Scientist: The target is large ribosomal subunit protein uL29: MTAKELRKMSREEREKLLSELRFELIRLRGLLASGSPIENPARLREVKKAIARILTINREESLKSR

The starting nanobody is: QVQLVESGGGSVQAGGSLRLSCVASGDIFSIRAVGWFRQAPGKEREGVAALRIRSGLTYYADSVKGRFTVSLDNAKNTVYLQMNSLKPEDTALYYCAAAIFLPFGPLDESEYDYWGQGTQVTVSA

The predicted pose of the binder on its target:
């Protein structure tokens, strides 16, 4: 999920996606904690990156509107 | 394991409408997204529309934006593709697909784990 794609979304759409990614993060962490071999660290890392990018973009938008 | 069954395909004249259905069964609570893909004869399969289950966010290919609408009926475990203002170039075999991990590219077929057998849509001039 690229920063370009995320910037095209509305703030409301990014908040919805953020909530979904946070749920996905909890689910992936639960699978790893249970010893499941079906998830790899790369997917967890990409979910964390997407969350961080959304938060950065949201902050940039808030600073511009001040 | 997830099973997907498409229906609602058929023949229609240009300007007409069709609604495709995708009924999911099996481990349906594992599904993170549903996508619609199509393959015309001699062409590569392409993403048409997708829906992220938890957020309800929808995504459309530029070629169908404004004409197609994807929606979900949770009570029936069914995802719909409403196709309006159909054109001959929409003629294709349409597939429903499900992802069990959240896709970052919702129209990227490589992110989808389970696939239906497809339903044919034919649009005559």
């Amino acid at each position: 999920m690229t920063a370009k794609e995320l910037r095209k979304m509305s703030r409301e759409e990014r908040e919805k996606l953020l909530s979904e990614l946070r749920f996905e993060l909890i689910r992936l962490r639960g699978l790893l904690a249970s010893g499941s071999p079906i998830e790899n660290p790369a997917r967890l890392r990409e979910v964390k990156k997407a969350i961080a990018r959304i938060l950065t973009i949201n902050r940039e938008e808030s600073l511009k509107s001040r | 394991q997830v099973q997907l069954v498409e229906s609602g395909g058929g023949s229609v004249q240009a300007g007409g409408s069709l609604r495709l259905s995708c009924v999911a069964s099996g481990d349906i609570f594992s599904i993170r997204a549903v996508g619609w893909f199509r393959q015309a004869p001699g062409k590569e399969r392409e993403g048409v529309a997708a829906l992220r289950i938890r957020s309800g966010l929808t995504y459309y290919a530029d070629s169908v934006k404004g004409r197609f609408t994807v929606s979900l009926d949770n009570a029936k475990n069914t995802v719909y593709l409403q196709m309006n203002s159909l054109k001959p170039e929409d003629t294709a075999l349409y597939y429903c697909a499900a992802a069990i991990f959240l896709p970052f590219g919702p129209l990227d077929e490589s992110e989808y784990d389970y696939w239906g057998q497809g339903t044919q849509v034919t649009v005559s001039a």

Colleague: All the structures and binding effects we discuss are computed, not measured.

Scientist: Numbering each chain sequentially, what happens with lysine in place of Arg52 and asparagine in place of Leu102 in the nanobody?

Colleague: The pair is predicted to diminish binding sharply. Arg52, in the CDR2 loop, normally rests against the target's Leu17 and Glu20. Leu102, in CDR3, meets the target's Glu20, Leu21 and Glu24, with backbone hydrogen bonds to its Glu24 and Arg43. The variant has no reliable bound structure. Polar asparagine may suit a leucine neighbor poorly, but either mutation could be responsible.

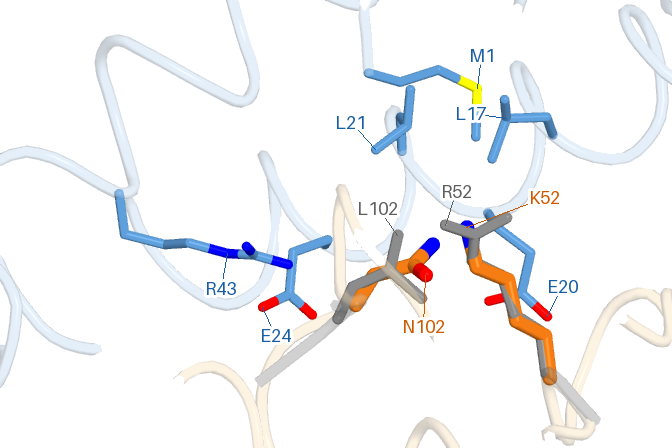
Lysine in place of Arg52 and asparagine in place of Leu102 near the target's Leu17, Glu20, Leu21 and Glu24, with old side chains gray, new ones orange and target residues blue. Dashes in these pictures mark polar contacts in a single prediction; the text counts only contacts that most of the models share.

Scientist: What about leucine in place of Val34?

Colleague: Predicted binding is essentially unchanged. Neither side chain at this CDR1 position makes lasting contact with the target, and the starting design remains the parent sequence.

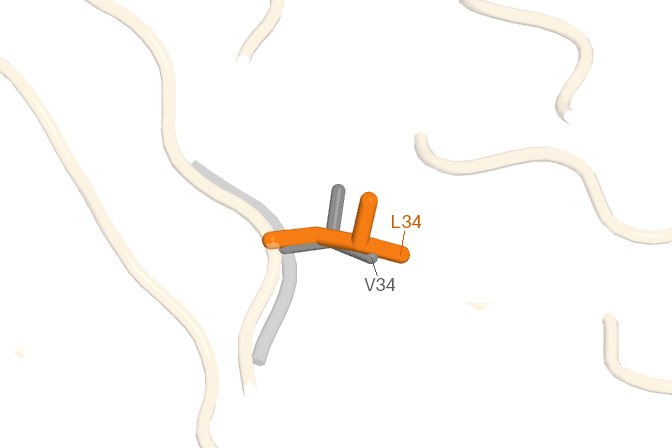
Leucine in place of Val34, with no target residue near enough to show.

Scientist: And tyrosine in place of Arg32, with lysine in place of Arg54?

Colleague: Together they are predicted to diminish binding greatly. Arg32, in CDR1, lies against the target's Glu24 and Arg27, bringing two positive charges close. Arg54, in CDR2, touches the target's Phe23 and Glu20, with a backbone hydrogen bond to the latter. Tyrosine would remove the charge repulsion, yet the variant's placement is uncertain, and the two effects cannot be separated.

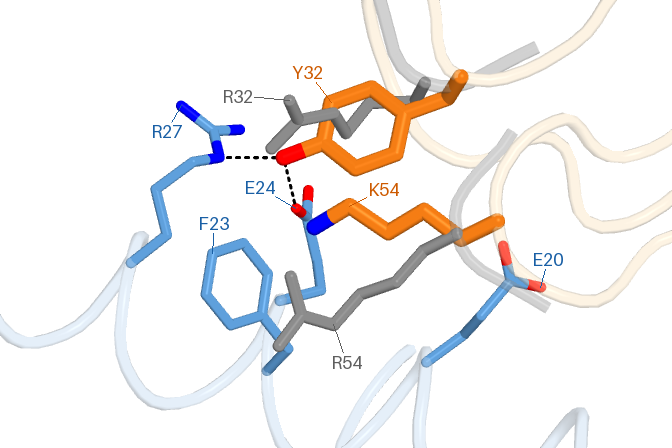
Tyrosine in place of Arg32 and lysine in place of Arg54 by the target's Glu20, Phe23, Glu24 and Arg27.

Scientist: How does alanine in place of Ser55 fare?

Colleague: It is predicted to diminish binding. Alanine still touches the target's Lys16 and Glu20, but serine's side-chain and backbone hydrogen bonds to Glu20 disappear, as does the one from the nanobody's Arg54. The hydroxyl probably helps anchor CDR2 on that carboxylate.

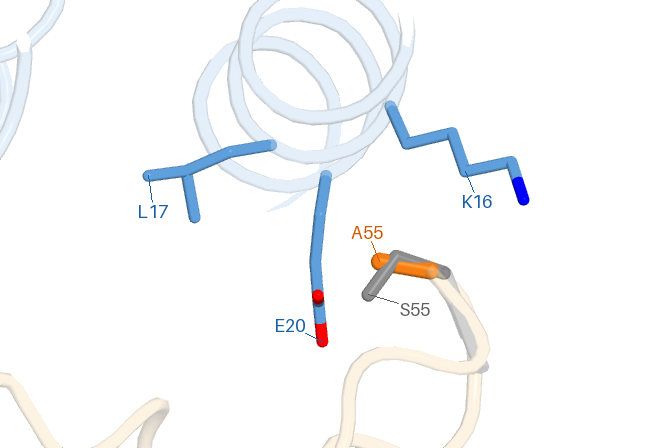
Alanine in place of Ser55 beside the target's Lys16, Leu17 and Glu20.

Scientist: What does histidine in place of Phe101 do?

Colleague: This mutation is predicted to diminish binding. In CDR3, phenylalanine nestles against the target's Leu28 and Arg43, whereas the smaller, more polar histidine only grazes its Glu24 and Arg43. The nanobody's Phe104 gains contact with that arginine, but its Arg32 leaves the target's Arg27, and CDR2 loses its backbone bonds to the target's Glu20. The disturbance seems to spread across loops.

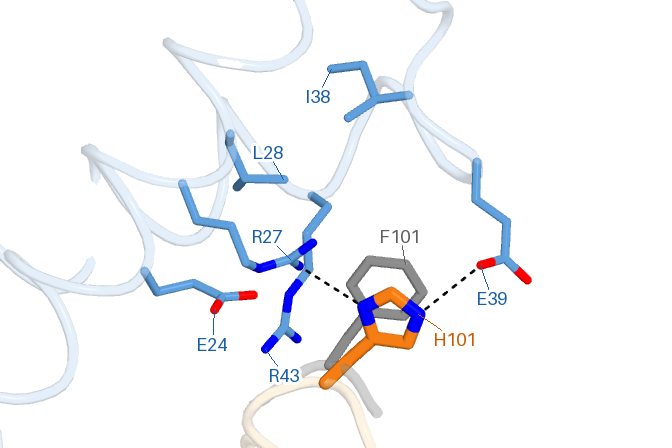
Histidine in place of Phe101 near the target's Glu24, Leu28 and Arg43.

Scientist: And isoleucine in place of Leu57?

Colleague: The swap is predicted to diminish binding. This CDR2 position keeps the target's Glu13 and Leu17 but loses its Lys16, even as the nanobody's Arg32 gains a salt bridge to the target's Glu24. Isoleucine branches closer to the backbone, which may fit this helix surface less well.

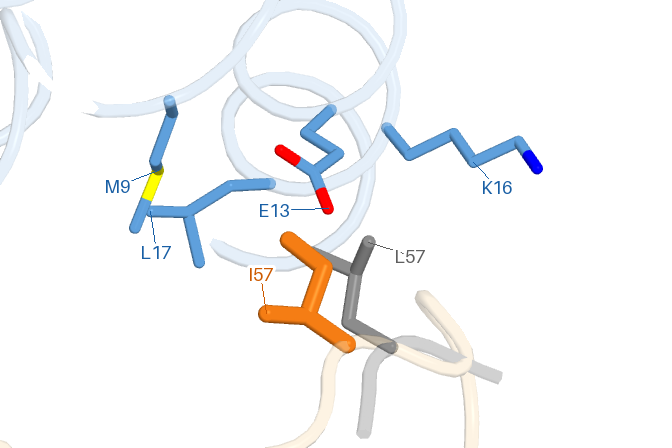
Isoleucine in place of Leu57 by the target's Glu13, Lys16 and Leu17.

Scientist: What about leucine in place of Phe101?

Colleague: Leucine is predicted to diminish binding. It only brushes the target's Leu28 and Arg43, along with Glu24 and Arg27, and the nanobody's Ser55 loses its backbone bond to the target's Glu20. Hydrophobicity alone appears unable to replace the broad ring.

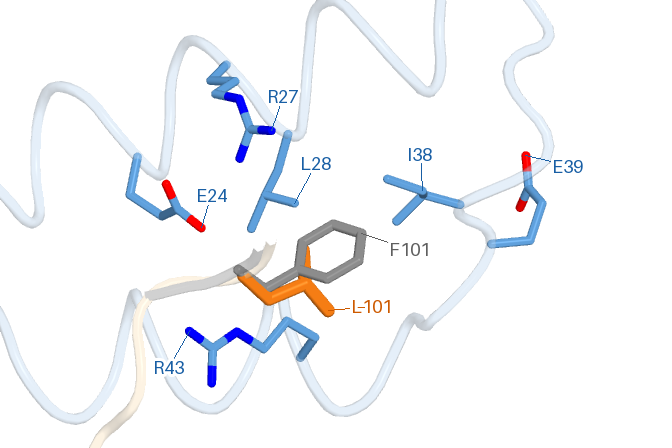
Leucine in place of Phe101 among the target's Glu24, Arg27, Leu28 and Arg43.

Scientist: Suppose we have isoleucine in place of Phe101 and arginine in place of Leu102?

Colleague: That combination is predicted to diminish binding severely, and no dependable complex emerges. It removes the ring beside the target's Leu28 and introduces charge where leucine meets the target's Leu21. Both could plausibly contribute.

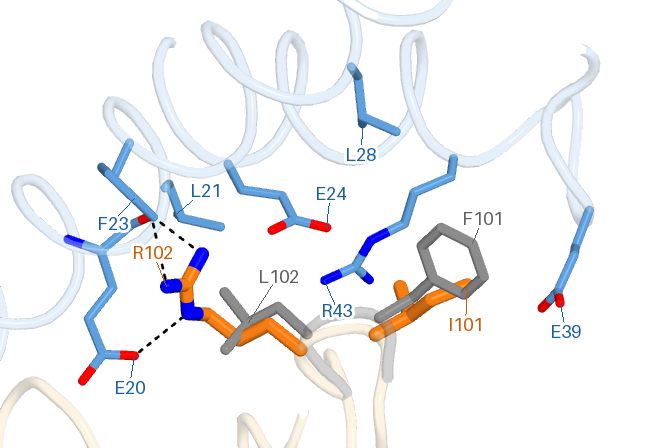
Isoleucine in place of Phe101 and arginine in place of Leu102 near the target's Leu21, Glu24, Leu28 and Arg43.

Scientist: How about leucine in place of Ile53?

Colleague: Binding is predicted to stay about level. Either residue at this CDR2 position merely skims the target's Glu20, so its branching probably matters little.

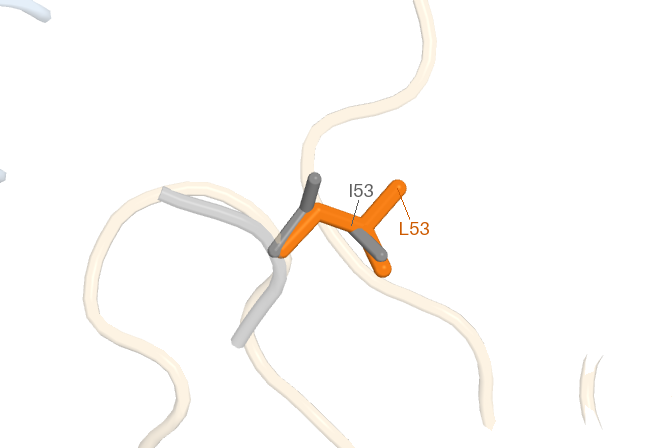
Leucine in place of Ile53, with no target residue close enough to draw.

Scientist: And aspartate in place of Arg32, with valine in place of Arg52?

Colleague: These are predicted to diminish binding markedly, leaving the nanobody without a trustworthy placement. Aspartate could attract the target's Arg27 but repel its Glu24, while valine may be too short to reach its Leu17 and Glu20. Neither is tested alone.

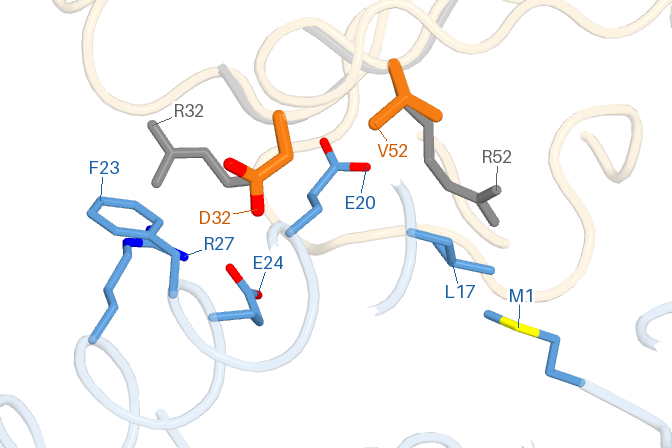
Aspartate in place of Arg32 and valine in place of Arg52, overlaid on the parent's pose near the target's Leu17, Glu20, Glu24 and Arg27.

Scientist: What happens with methionine in place of Phe101?

Colleague: Methionine is predicted to diminish binding. It keeps the target's Arg43 but loses Leu28. The nanobody's Phe104 also reaches that arginine, and its Arg32 trades the target's Arg27 for a salt bridge to Glu24. However, backbone bonds vanish between the nanobody's Arg54 and the target's Glu20, and between the nanobody's Ile100 and the target's Arg27. Like histidine and leucine, methionine lacks firm contact with the target's Leu28, suggesting that this contact matters.

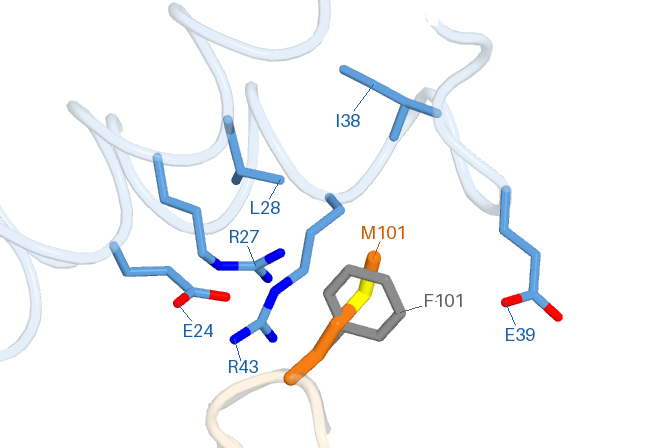
Methionine in place of Phe101 near the target's Arg27, Leu28 and Arg43.

Scientist: What about glycine in place of Ser30, with glutamate in place of Leu102?

Colleague: The variant is predicted to diminish binding steeply, and its bound structure is unreliable. Ser30, in CDR1, hardly reaches the target's Arg27. Glutamate puts negative charge near the target's Glu20 and Glu24, making it the likelier cause, though glycine could also loosen its loop.

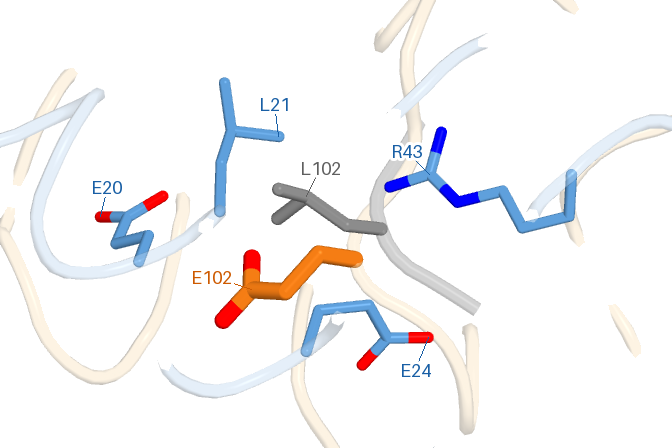
Glutamate in place of Leu102 by the target's Glu20, Leu21, Glu24 and Arg43.

Scientist: And glutamine in place of Arg54?

Colleague: No real change in binding is predicted, so the parent sequence stays. Glutamine preserves both the backbone bond to the target's Glu20 and the contact with its Phe23. Positive charge seems dispensable here.

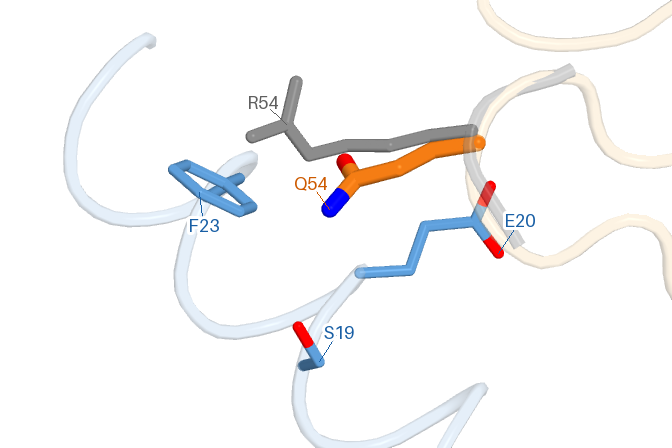
Glutamine in place of Arg54 beside the target's Ser19, Glu20 and Phe23.

Scientist: How about glutamine in place of Arg32, with threonine in place of Gly105?

Colleague: The pair is predicted to boost binding, and this variant becomes the parent sequence. Glutamine gives up the target's Glu24 but stays against its Arg27, now without charge repulsion. Position 105 makes no persistent target contact either way, though threonine might stiffen CDR3. The credit cannot be assigned to either alone.

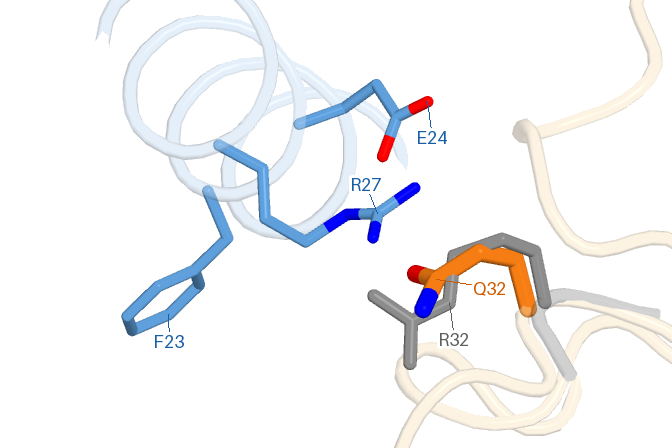
Glutamine in place of Arg32 by the target's Phe23, Glu24 and Arg27.

Scientist: What does lysine in place of Ser55 do?

Colleague: It is predicted to diminish binding drastically, with no convincing bound arrangement. Lysine might seem a natural partner for the target's Glu20, but it removes the hydroxyl and brings bulk and positive charge near the target's Lys16.

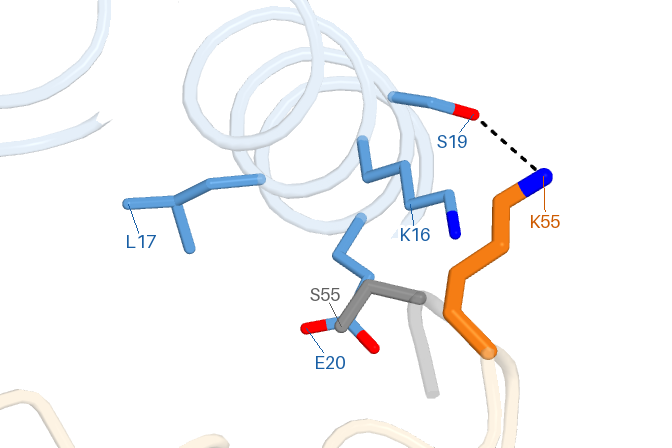
Lysine in place of Ser55 near the target's Lys16, Leu17 and Glu20.

Scientist: And asparagine in place of Arg54?

Colleague: Asparagine is predicted to diminish binding substantially. It still touches the target's Glu20, but loses the backbone bond to it and the contact with the target's Phe23. Glutamine, one carbon longer, keeps both, so reach probably matters.

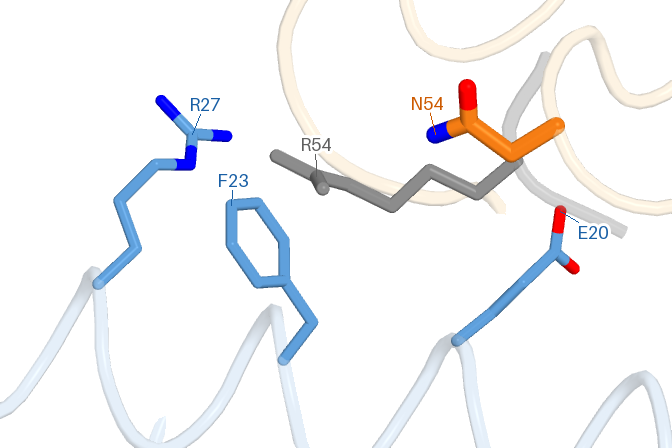
Asparagine in place of Arg54 near the target's Glu20, Phe23 and Arg27.

Scientist: What about methionine in place of Tyr59?

Colleague: This is predicted to boost binding, and it joins the parent sequence. Neither residue at this CDR2 position consistently touches the target, so the contacts don't explain the gain.

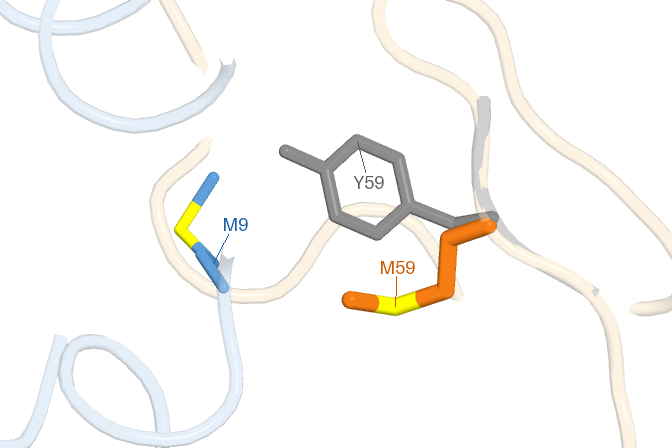
Methionine in place of Tyr59, with the target's Met9 nearby.

Scientist: And proline in place of Ser55?

Colleague: Proline is predicted to diminish binding heavily, and the complex becomes uncertain. It has neither a hydroxyl nor a backbone NH to offer the target's Glu20, and it may distort the loop.

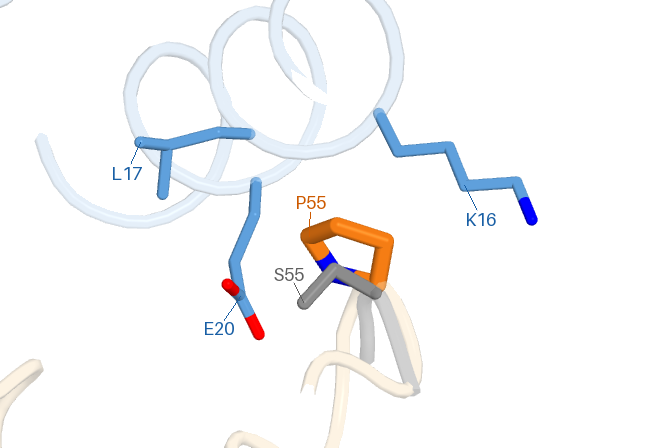
Proline in place of Ser55, overlaid on the parent's pose beside the target's Lys16, Leu17 and Glu20.

Scientist: How does methionine in place of Phe104 fare?

Colleague: It is predicted to boost binding and is carried forward. Phenylalanine at this CDR3 position touches the target's Met1, Glu46 and Val47, while methionine keeps only Glu46. A flexible side chain may sit more comfortably, but the contacts alone don't account for the improvement.

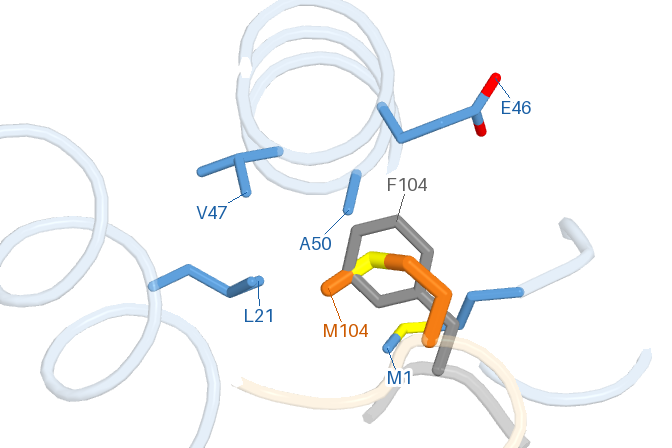
Methionine in place of Phe104 near the target's Met1, Glu46 and Val47.

Scientist: Which design comes out best overall?

Colleague: The one combining Gln32, Met59, Met104 and Thr105. It has a confidently modelled interface and is predicted to bind far better than the start.

Its sequence is: QVQLVESGGGSVQAGGSLRLSCVASGDIFSIQAVGWFRQAPGKEREGVAALRIRSGLTMYADSVKGRFTVSLDNAKNTVYLQMNSLKPEDTALYYCAAAIFLPMTPLDESEYDYWGQGTQVTVSA

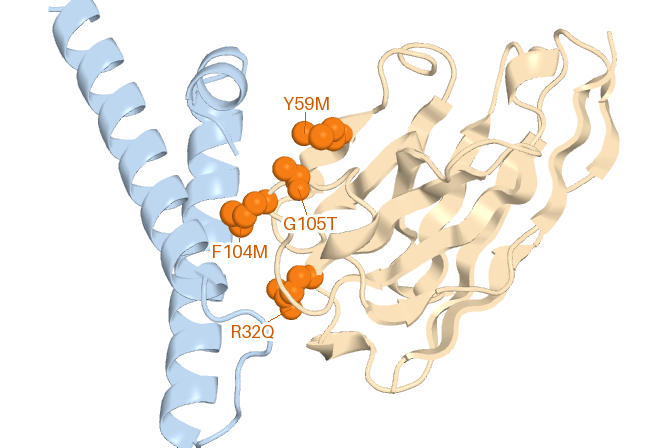
The final complex, with the target pale blue, the nanobody pale orange and the mutated side chains as orange spheres.

Scientist: So what does this target want from a binder?

Colleague: The predictions favor a CDR2 anchored on the target's Glu20, with the small hydroxyl of Ser55 and a long side chain at 54, arginine or glutamine, that reaches the target's Phe23. The nanobody's Arg52 and Leu57 cover the target's Leu17. Leucine outperforms isoleucine at 57, although its contact with the target's Lys16 is absent from the final design.

In CDR3, they favor Phe101 against the target's Leu28 and Arg43, and methionine at 104 beside the target's Glu46. The nanobody's Ile100 and Leu102 supply backbone bonds to the target's Arg27 and Glu24, respectively. Neutral glutamine at 32 appears to suit the target's Arg27, though that evidence comes paired with Thr105.

The predictions argue against alanine, lysine or proline at the nanobody's position 55, asparagine at 54, and histidine, leucine or methionine at 101. Replacing its Arg52, or putting polar or charged residues at 102, also looks risky, although those mutations appear only in pairs.